An isoleucine sat at the end of a target strand, with side chains from a binder strand and helix gathered around it. The target was the beta subunit of indolepyruvate oxidoreductase from Bacillota, or possibly one domain of it, and its partner was a 78-residue minibinder. Every structure and binding change here was computed, not measured.

The target sequence: MKIDCLLAGVGGQGTVLASRIIAQTAIDLGYEAHTSEVIGMAQRGGSVTSQVRLGGNIVGPMIPMGHADLLIGFEPAEAARNFAYLKNGGTVIVNTNPLEPVTSLINHDYNLNEILAWLQKQAGRCICIDGKVFCIKAGSGKVLNALMLGILAREEILPFTREQILATILVYVPKKYRMLNEKAFNIGYAYKDIDREML

The starting binder: GEMEEMMRKARELVAQLREILPNASVSPYIDGENVVVAIIFSKKVSVHYPFAPGAVNEENVQPILERGREQARREAAR

Co-folded model of the target and the binder:
Amino acid sequence: MKIDCLLAGVGGQGTVLASRIIAQTAIDLGYEAHTSEVIGMAQRGGSVTSQVRLGGNIVGPMIPMGHADLLIGFEPAEAARNFAYLKNGGTVIVNTNPLEPVTSLINHDYNLNEILAWLQKQAGRCICIDGKVFCIKAGSGKVLNALMLGILAREEILPFTREQILATILVYVPKKYRMLNEKAFNIGYAYKDIDREML
Amino acid sequence: GEMEEMMRKARELVAQLREILPNASVSPYIDGENVVVAIIFSKKVSVHYPFAPGAVNEENVQPILERGREQARREAAR
Repeated sequence: MKIDCLLAGVGGQGTVLASRIIAQTAIDLGYEAHTSEVIGMAQRGGSVTSQVRLGGNIVGPMIPMGHADLLIGFEPAEAARNFAYLKNGGTVIVNTNPLEPVTSLINHDYNLNEILAWLQKQAGRCICIDGKVFCIKAGSGKVLNALMLGILAREEILPFTREQILATILVYVPKKYRMLNEKAFNIGYAYKDIDREML
Repeated sequence: GEMEEMMRKARELVAQLREILPNASVSPYIDGENVVVAIIFSKKVSVHYPFAPGAVNEENVQPILERGREQARREAAR
């Protein structure tokens, strides 16, 4: 079994930390795990990509174009920019809150609704999450990565239990932020239940 | 040129990582316009750092070295 995950966002959203948590969870369970973290693109809000190849019989460190099983978009335009990596029928999990720099307003090409509609049409499955709303419920805007990992755990795409992923999160975050990150993770895990209670 | 300078700096990082992680296989290679520093811990576990053009510098290298030192401390504590 082999699973290829691409994580895409902008600097400061916790994209790289999320990929490291996925990889370490796989390693702790005895799976192969090979990561790639692009250096020199992420400074001061630039594009961030990280790749995780996990499971077994992995050939090469980089995900070939059109081979990713999962695309986790921390930022909507970055998800679209990297969509070519996603296999036919692959899954997108995307935060719907843009963090485009001011230059995209000058270019007149950014349209959030068009990007999301395109992702929903092109992906085999697209899970769209209003990350700002859910992070407010958790109590901090700085836990998007834990929230997204909770959504991932709920969807059972990776061969990890929620407990296994959460255990890795709690090792990686400072002790004083463990309760906050666990709360964000549990909110992400329950994301379908929260939506169904909006009456 | 610029690729030769990036490769020279990458070899310096590789040498430092080899000292920190003597049980890993550390090597540089070229992938398109990027210089990649690969750390192979085993057949099952590796980490690759593709450096964009001009990105092999002190600011970017230090976090990689610190992560390597942290890994070495974990292995020593096993």

That isoleucine was the target's I39. The binder's third strand and its flanking loops ran alongside target residues A33 to I39, pairing backbone to backbone as in a beta sheet. From the binder's second helix, N60 and I64 rested against that isoleucine, while R67 formed a salt bridge with target E37. This binder served as the initial running best.

Given S46→W/N60→S, the model expected greatly diminished binding. Binder S46 had paired with the backbone of target A33 and T35 and hydrogen-bonded to H34, while binder N60 had touched target I39. The new design could not be placed reliably. Tryptophan may have been too bulky for a snug polar site, though the helix mutation could also have contributed.

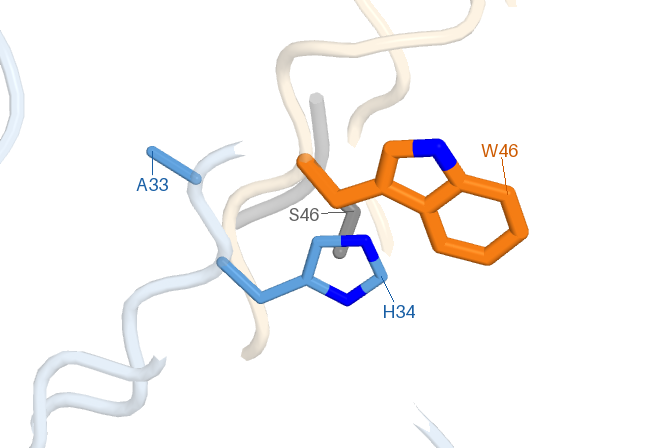
S46→W is shown near target A33 and H34, with the old side chain gray, the new one orange and target residues blue. Here and below, any dashes link polar atoms that lie close in one sampled model; the text follows the consensus of the predictions, so the two can differ.

The binder with D31→N/K44→L/P50→R was a weaker predicted hit than the running best. It settled into a different pose. On its first strand, position 31 lost a faint contact with target M62. In the loop, L44 left target G30, E32 and A33 for H34 and T35, while on the pairing strand R50 added contacts with target G40, M41 and S47. These new contacts apparently did not make up for the old arrangement.

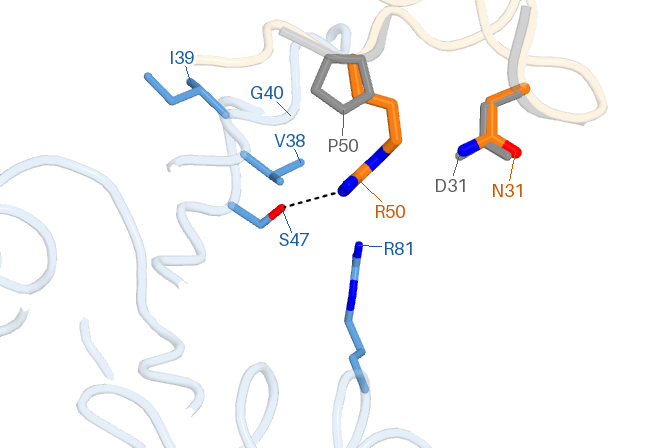
P50→R and D31→N appear with target V38, I39, G40, S47 and R81, the old binder overlaid on the new pose.

The modelled grip of the S46→L/I64→M design loosened sharply. No dependable pose emerged to show what became of the hydrogen bonds from binder S46 to target H34, or of binder I64's contact with target I39. Serine had again given way to a larger, greasy residue, suggesting a need for something small and polar, although it had never changed alone.

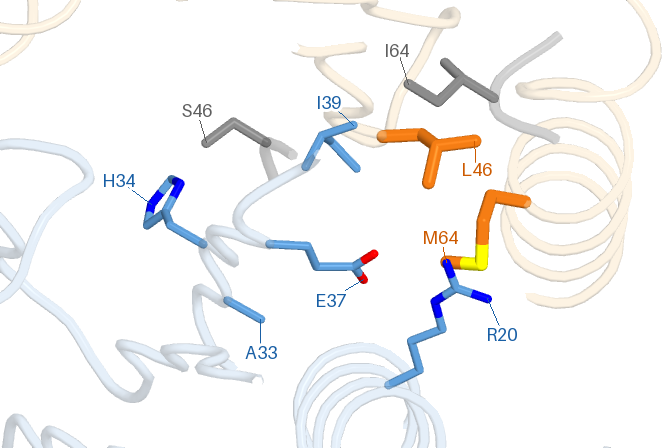
S46→L/I64→M is overlaid on the earlier pose, with target R20, A33, H34, E37 and I39.

With H48→I/E59→T, predicted binding held about steady, and the starting binder stayed in place. Isoleucine, a good strand former, kept the histidine's backbone bonds to target T35 and E37 and its contacts with S36 and P61, and also reached M62. Position 59, on the binder's second helix, had no lasting target contact before or after.

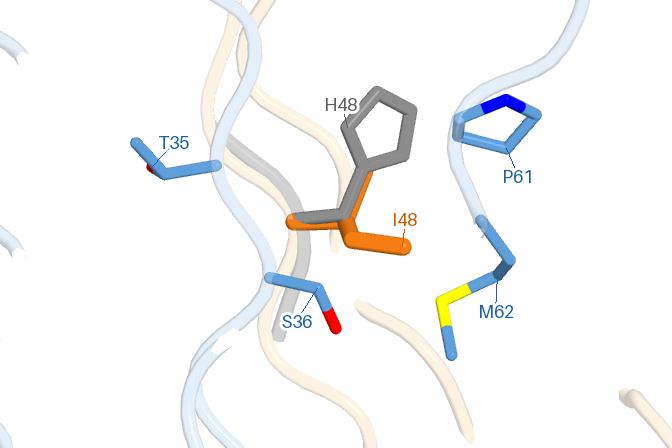
H48→I is shown beside target T35, S36, P61 and M62.

If tested, K44→G/V47→P was expected to come out far behind the running best. Binder K44 had engaged target G30 and E32 through H34, whereas binder V47 had only grazed target T35. The design had no trustworthy pose. Proline lacks a backbone amide hydrogen and glycine adds flexibility, so either could have unsettled the strand pairing.

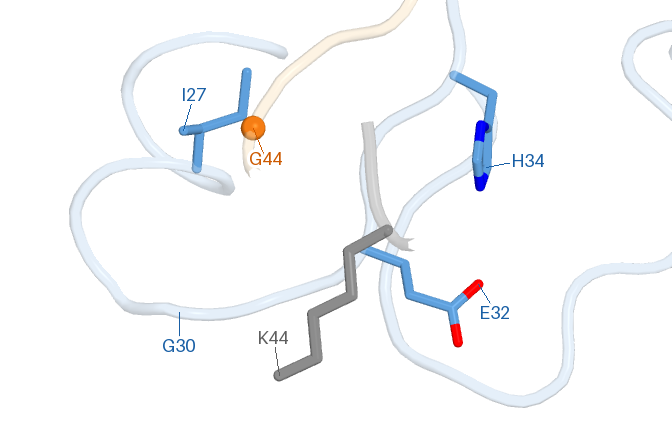
K44→G is overlaid on the earlier pose, near target I27, G30, E32 and H34.

Given H48→T/E59→S, the model expected essentially unaltered binding, and neither mutation was kept. Threonine gave up packing against target S36 and P61 but preserved the backbone bonds to T35 and E37. Binder position 59 still made no regular contact. At binder position 48, then, the backbone seemed to matter more than side-chain packing.

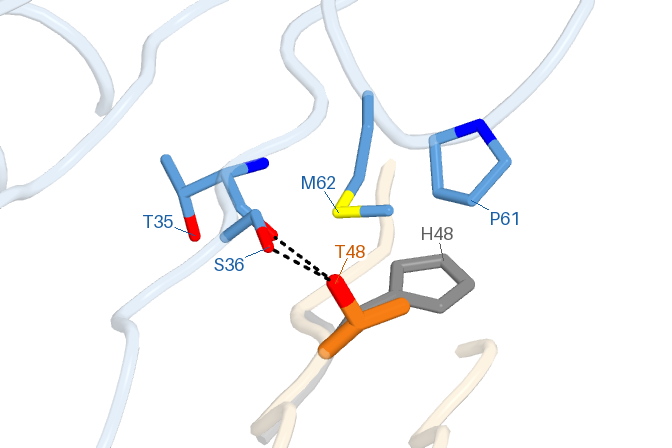
H48→T appears with target T35, S36, P61 and M62.

The binder carrying D31→R/V45→T/R67→L was predicted to be a much weaker hit than the running best. Its R31 merely brushed target P61 and M62, and its T45 leaned on target I27 as the valine had. Binder L67 still touched target R20, now without a like charge, but lost the salt bridge to E37. That loss was a plausible cause, though not an isolated one.

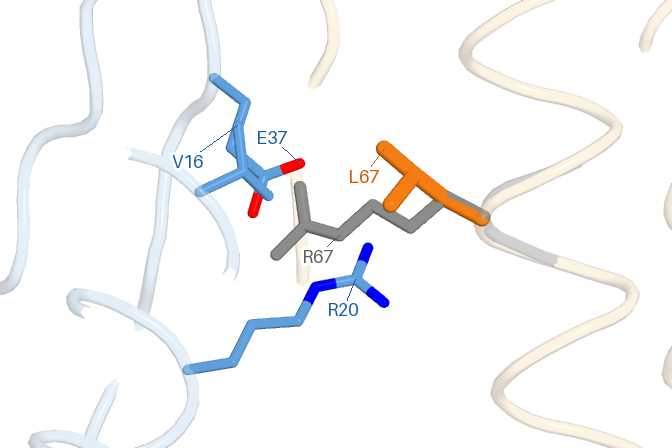
R67→L is shown with target V16, R20 and E37, the old binder overlaid on the new pose.

The computed grip of the V45→Q/Y49→V design slackened greatly. Along the binder strand, V45 had lain against target I27, and Y49 against target E37 and I39. With no reliable pose afterward, the reason stayed uncertain: glutamine may have suited the hydrophobic contact poorly, or valine may have been too short to replace tyrosine.

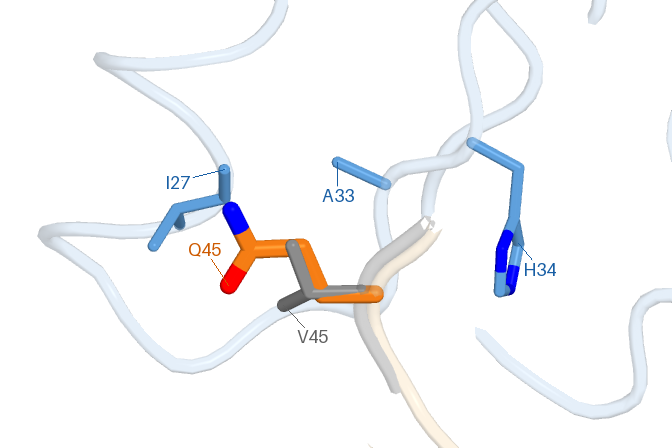
V45→Q is overlaid on the earlier pose, beside target I27, A33 and H34.

With Y49→L/P50→V, predicted binding improved, and this design became the running best. Leucine maintained the contacts with target E37 and I39. Valine kept proline's contacts with target V38 and I39, reached M62, and added a backbone hydrogen bond to E37. Removing proline freed an amide hydrogen, which probably completed the strand pairing, although leucine's share could not be separated.

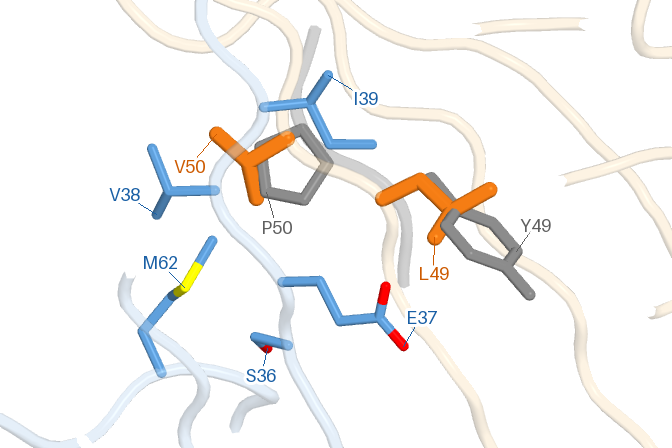
Y49→L/P50→V is shown with target S36 through I39 and M62.

In a test, F51→Q/E59→Q was predicted to fall far behind that running best. Binder Q51 still touched target I39, and binder I64 gained contact there, but binder A52 lost its backbone bond to that isoleucine. Binder position 59 stopped grazing target Q43. Phenylalanine's hydrophobic ring may have helped hold down this end of the strand.

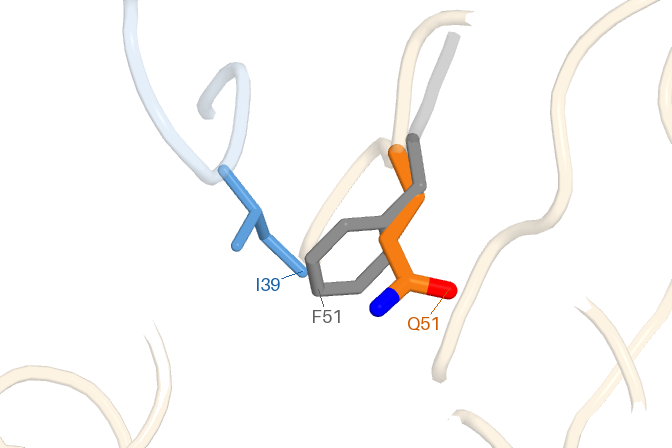
F51→Q appears beside target I39.

Given V50→Y/A52→G, the model expected improved binding, and both mutations were carried forward. Tyrosine retained valine's backbone bonds and its contacts with target V38 and M62, while extending to S36. Glycine, in the following loop, kept the backbone bond to target I39. Farther away, binder R74 met target Y172, and binder R78 formed a salt bridge with target D28. Broader coverage by the ring and these distant gains may both have helped.

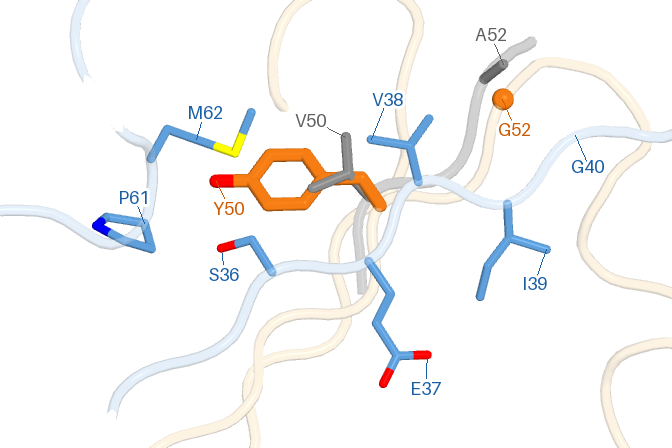
V50→Y/A52→G is shown with target S36 through G40, P61 and M62.

The binder with Y50→W/E59→Y/Q71→N was a far weaker predicted hit than the running best. Tryptophan kept tyrosine's contacts and added a hydrogen bond to target S36. On the binder helix, position 71 shifted its light touch from target Q24 to I27, and Y59 reached target I39. Binder N60, however, lost both target I39 and a hydrogen bond to the G40 backbone. Perhaps the new tyrosine had displaced it.

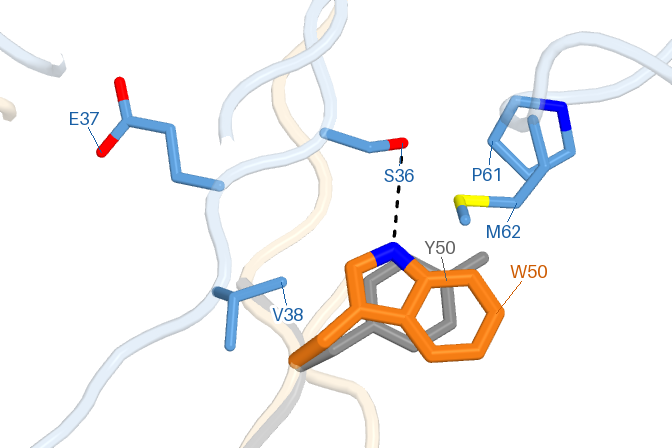
Y50→W appears with target S36, E37, V38, P61 and M62.

The predicted grip of the H48→Y/R67→K design loosened greatly. Tyrosine reproduced the histidine's strand contacts. Lysine stayed near the like-charged target R20 but lost the salt bridge to E37, and binder R78 lost its bridge to target D28. Positive charge alone seemed insufficient without arginine's reach and forked tip, though a cost from the larger ring remained possible.

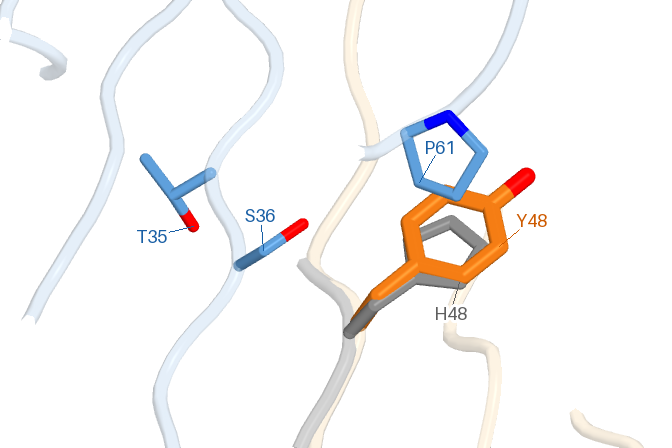
H48→Y is shown beside target T35, S36 and P61.

With K44→A/Y50→F/I64→V, computed binding weakened. Alanine preserved lysine's contacts with target E32 through H34. Phenylalanine, however, lost target V38, and the shorter valine no longer brushed target I39. Binder A55 also left target I39 and G40, and binder N60 lost its bond to that glycine. Small losses around the end of the strand may have added up.

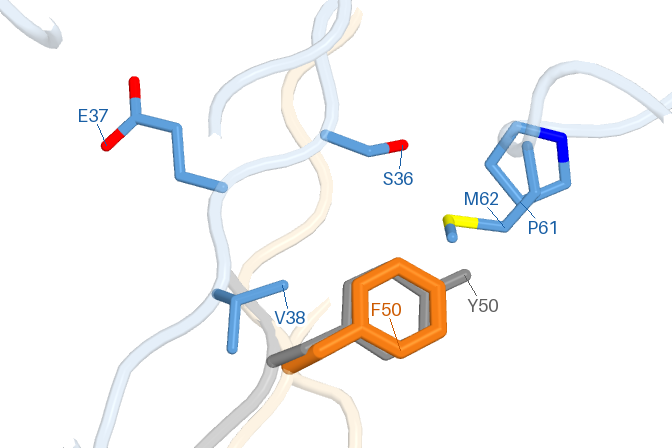
Y50→F appears with target S36, E37, V38, P61 and M62.

If tested, R11→E/L49→Y/G68→H was expected to come out ahead of the running best, and it took over that role. The restored binder Y49 lay against target E37 and I39, just as leucine had. Binder positions 11 and 68, on the first and second helices, made no persistent target contact before or after. The contacts did not explain this gain.

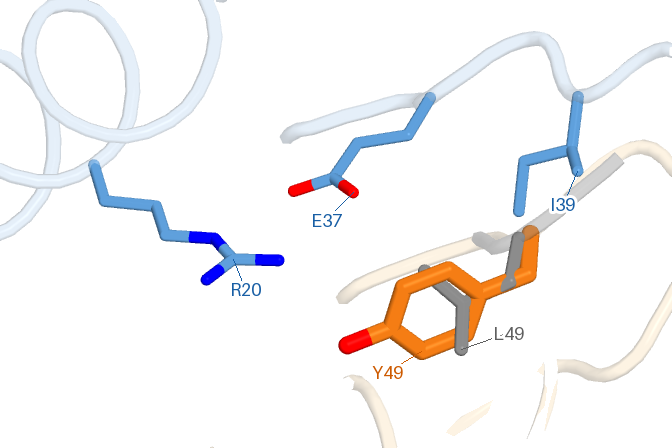
L49→Y is shown beside target R20, E37 and I39.

That design was the best overall, with a confidently modelled interface and predicted binding far better than at the start. It carried R11→E/P50→Y/A52→G/G68→H.

The final binder: GEMEEMMRKAEELVAQLREILPNASVSPYIDGENVVVAIIFSKKVSVHYYFGPGAVNEENVQPILERHREQARREAAR

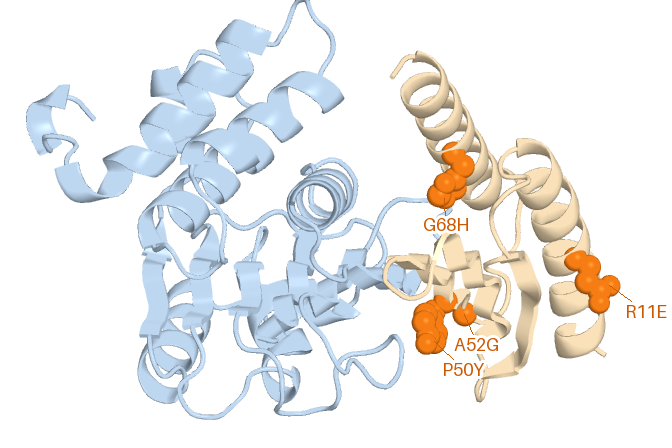
The final complex is shown with the target pale blue, the binder pale orange and side chains that differ from the start as orange spheres.

So what did this target want? Above all, the predictions favored unbroken backbone pairing between binder positions 44 to 52 and target A33 to I39. The side-chain preferences were inferences, because mutations always came in groups. Along the binder strand, they pointed to hydrophobic valine at 45, small polar serine at 46, tyrosine or leucine at 49, tyrosine at 50 across target S36, V38 and M62, and phenylalanine at 51 against target I39, followed by a small loop residue. Binder position 48 accepted histidine, isoleucine or threonine.

From the binder helix, the predictions favored N60 beside target I39 and G40, and arginine at 67 bridging to target E37. They argued against proline within the binder's pairing strand, bulk at 46, polar replacements at 45 or 51, and trading away that salt bridge or the close fit around the target's I39.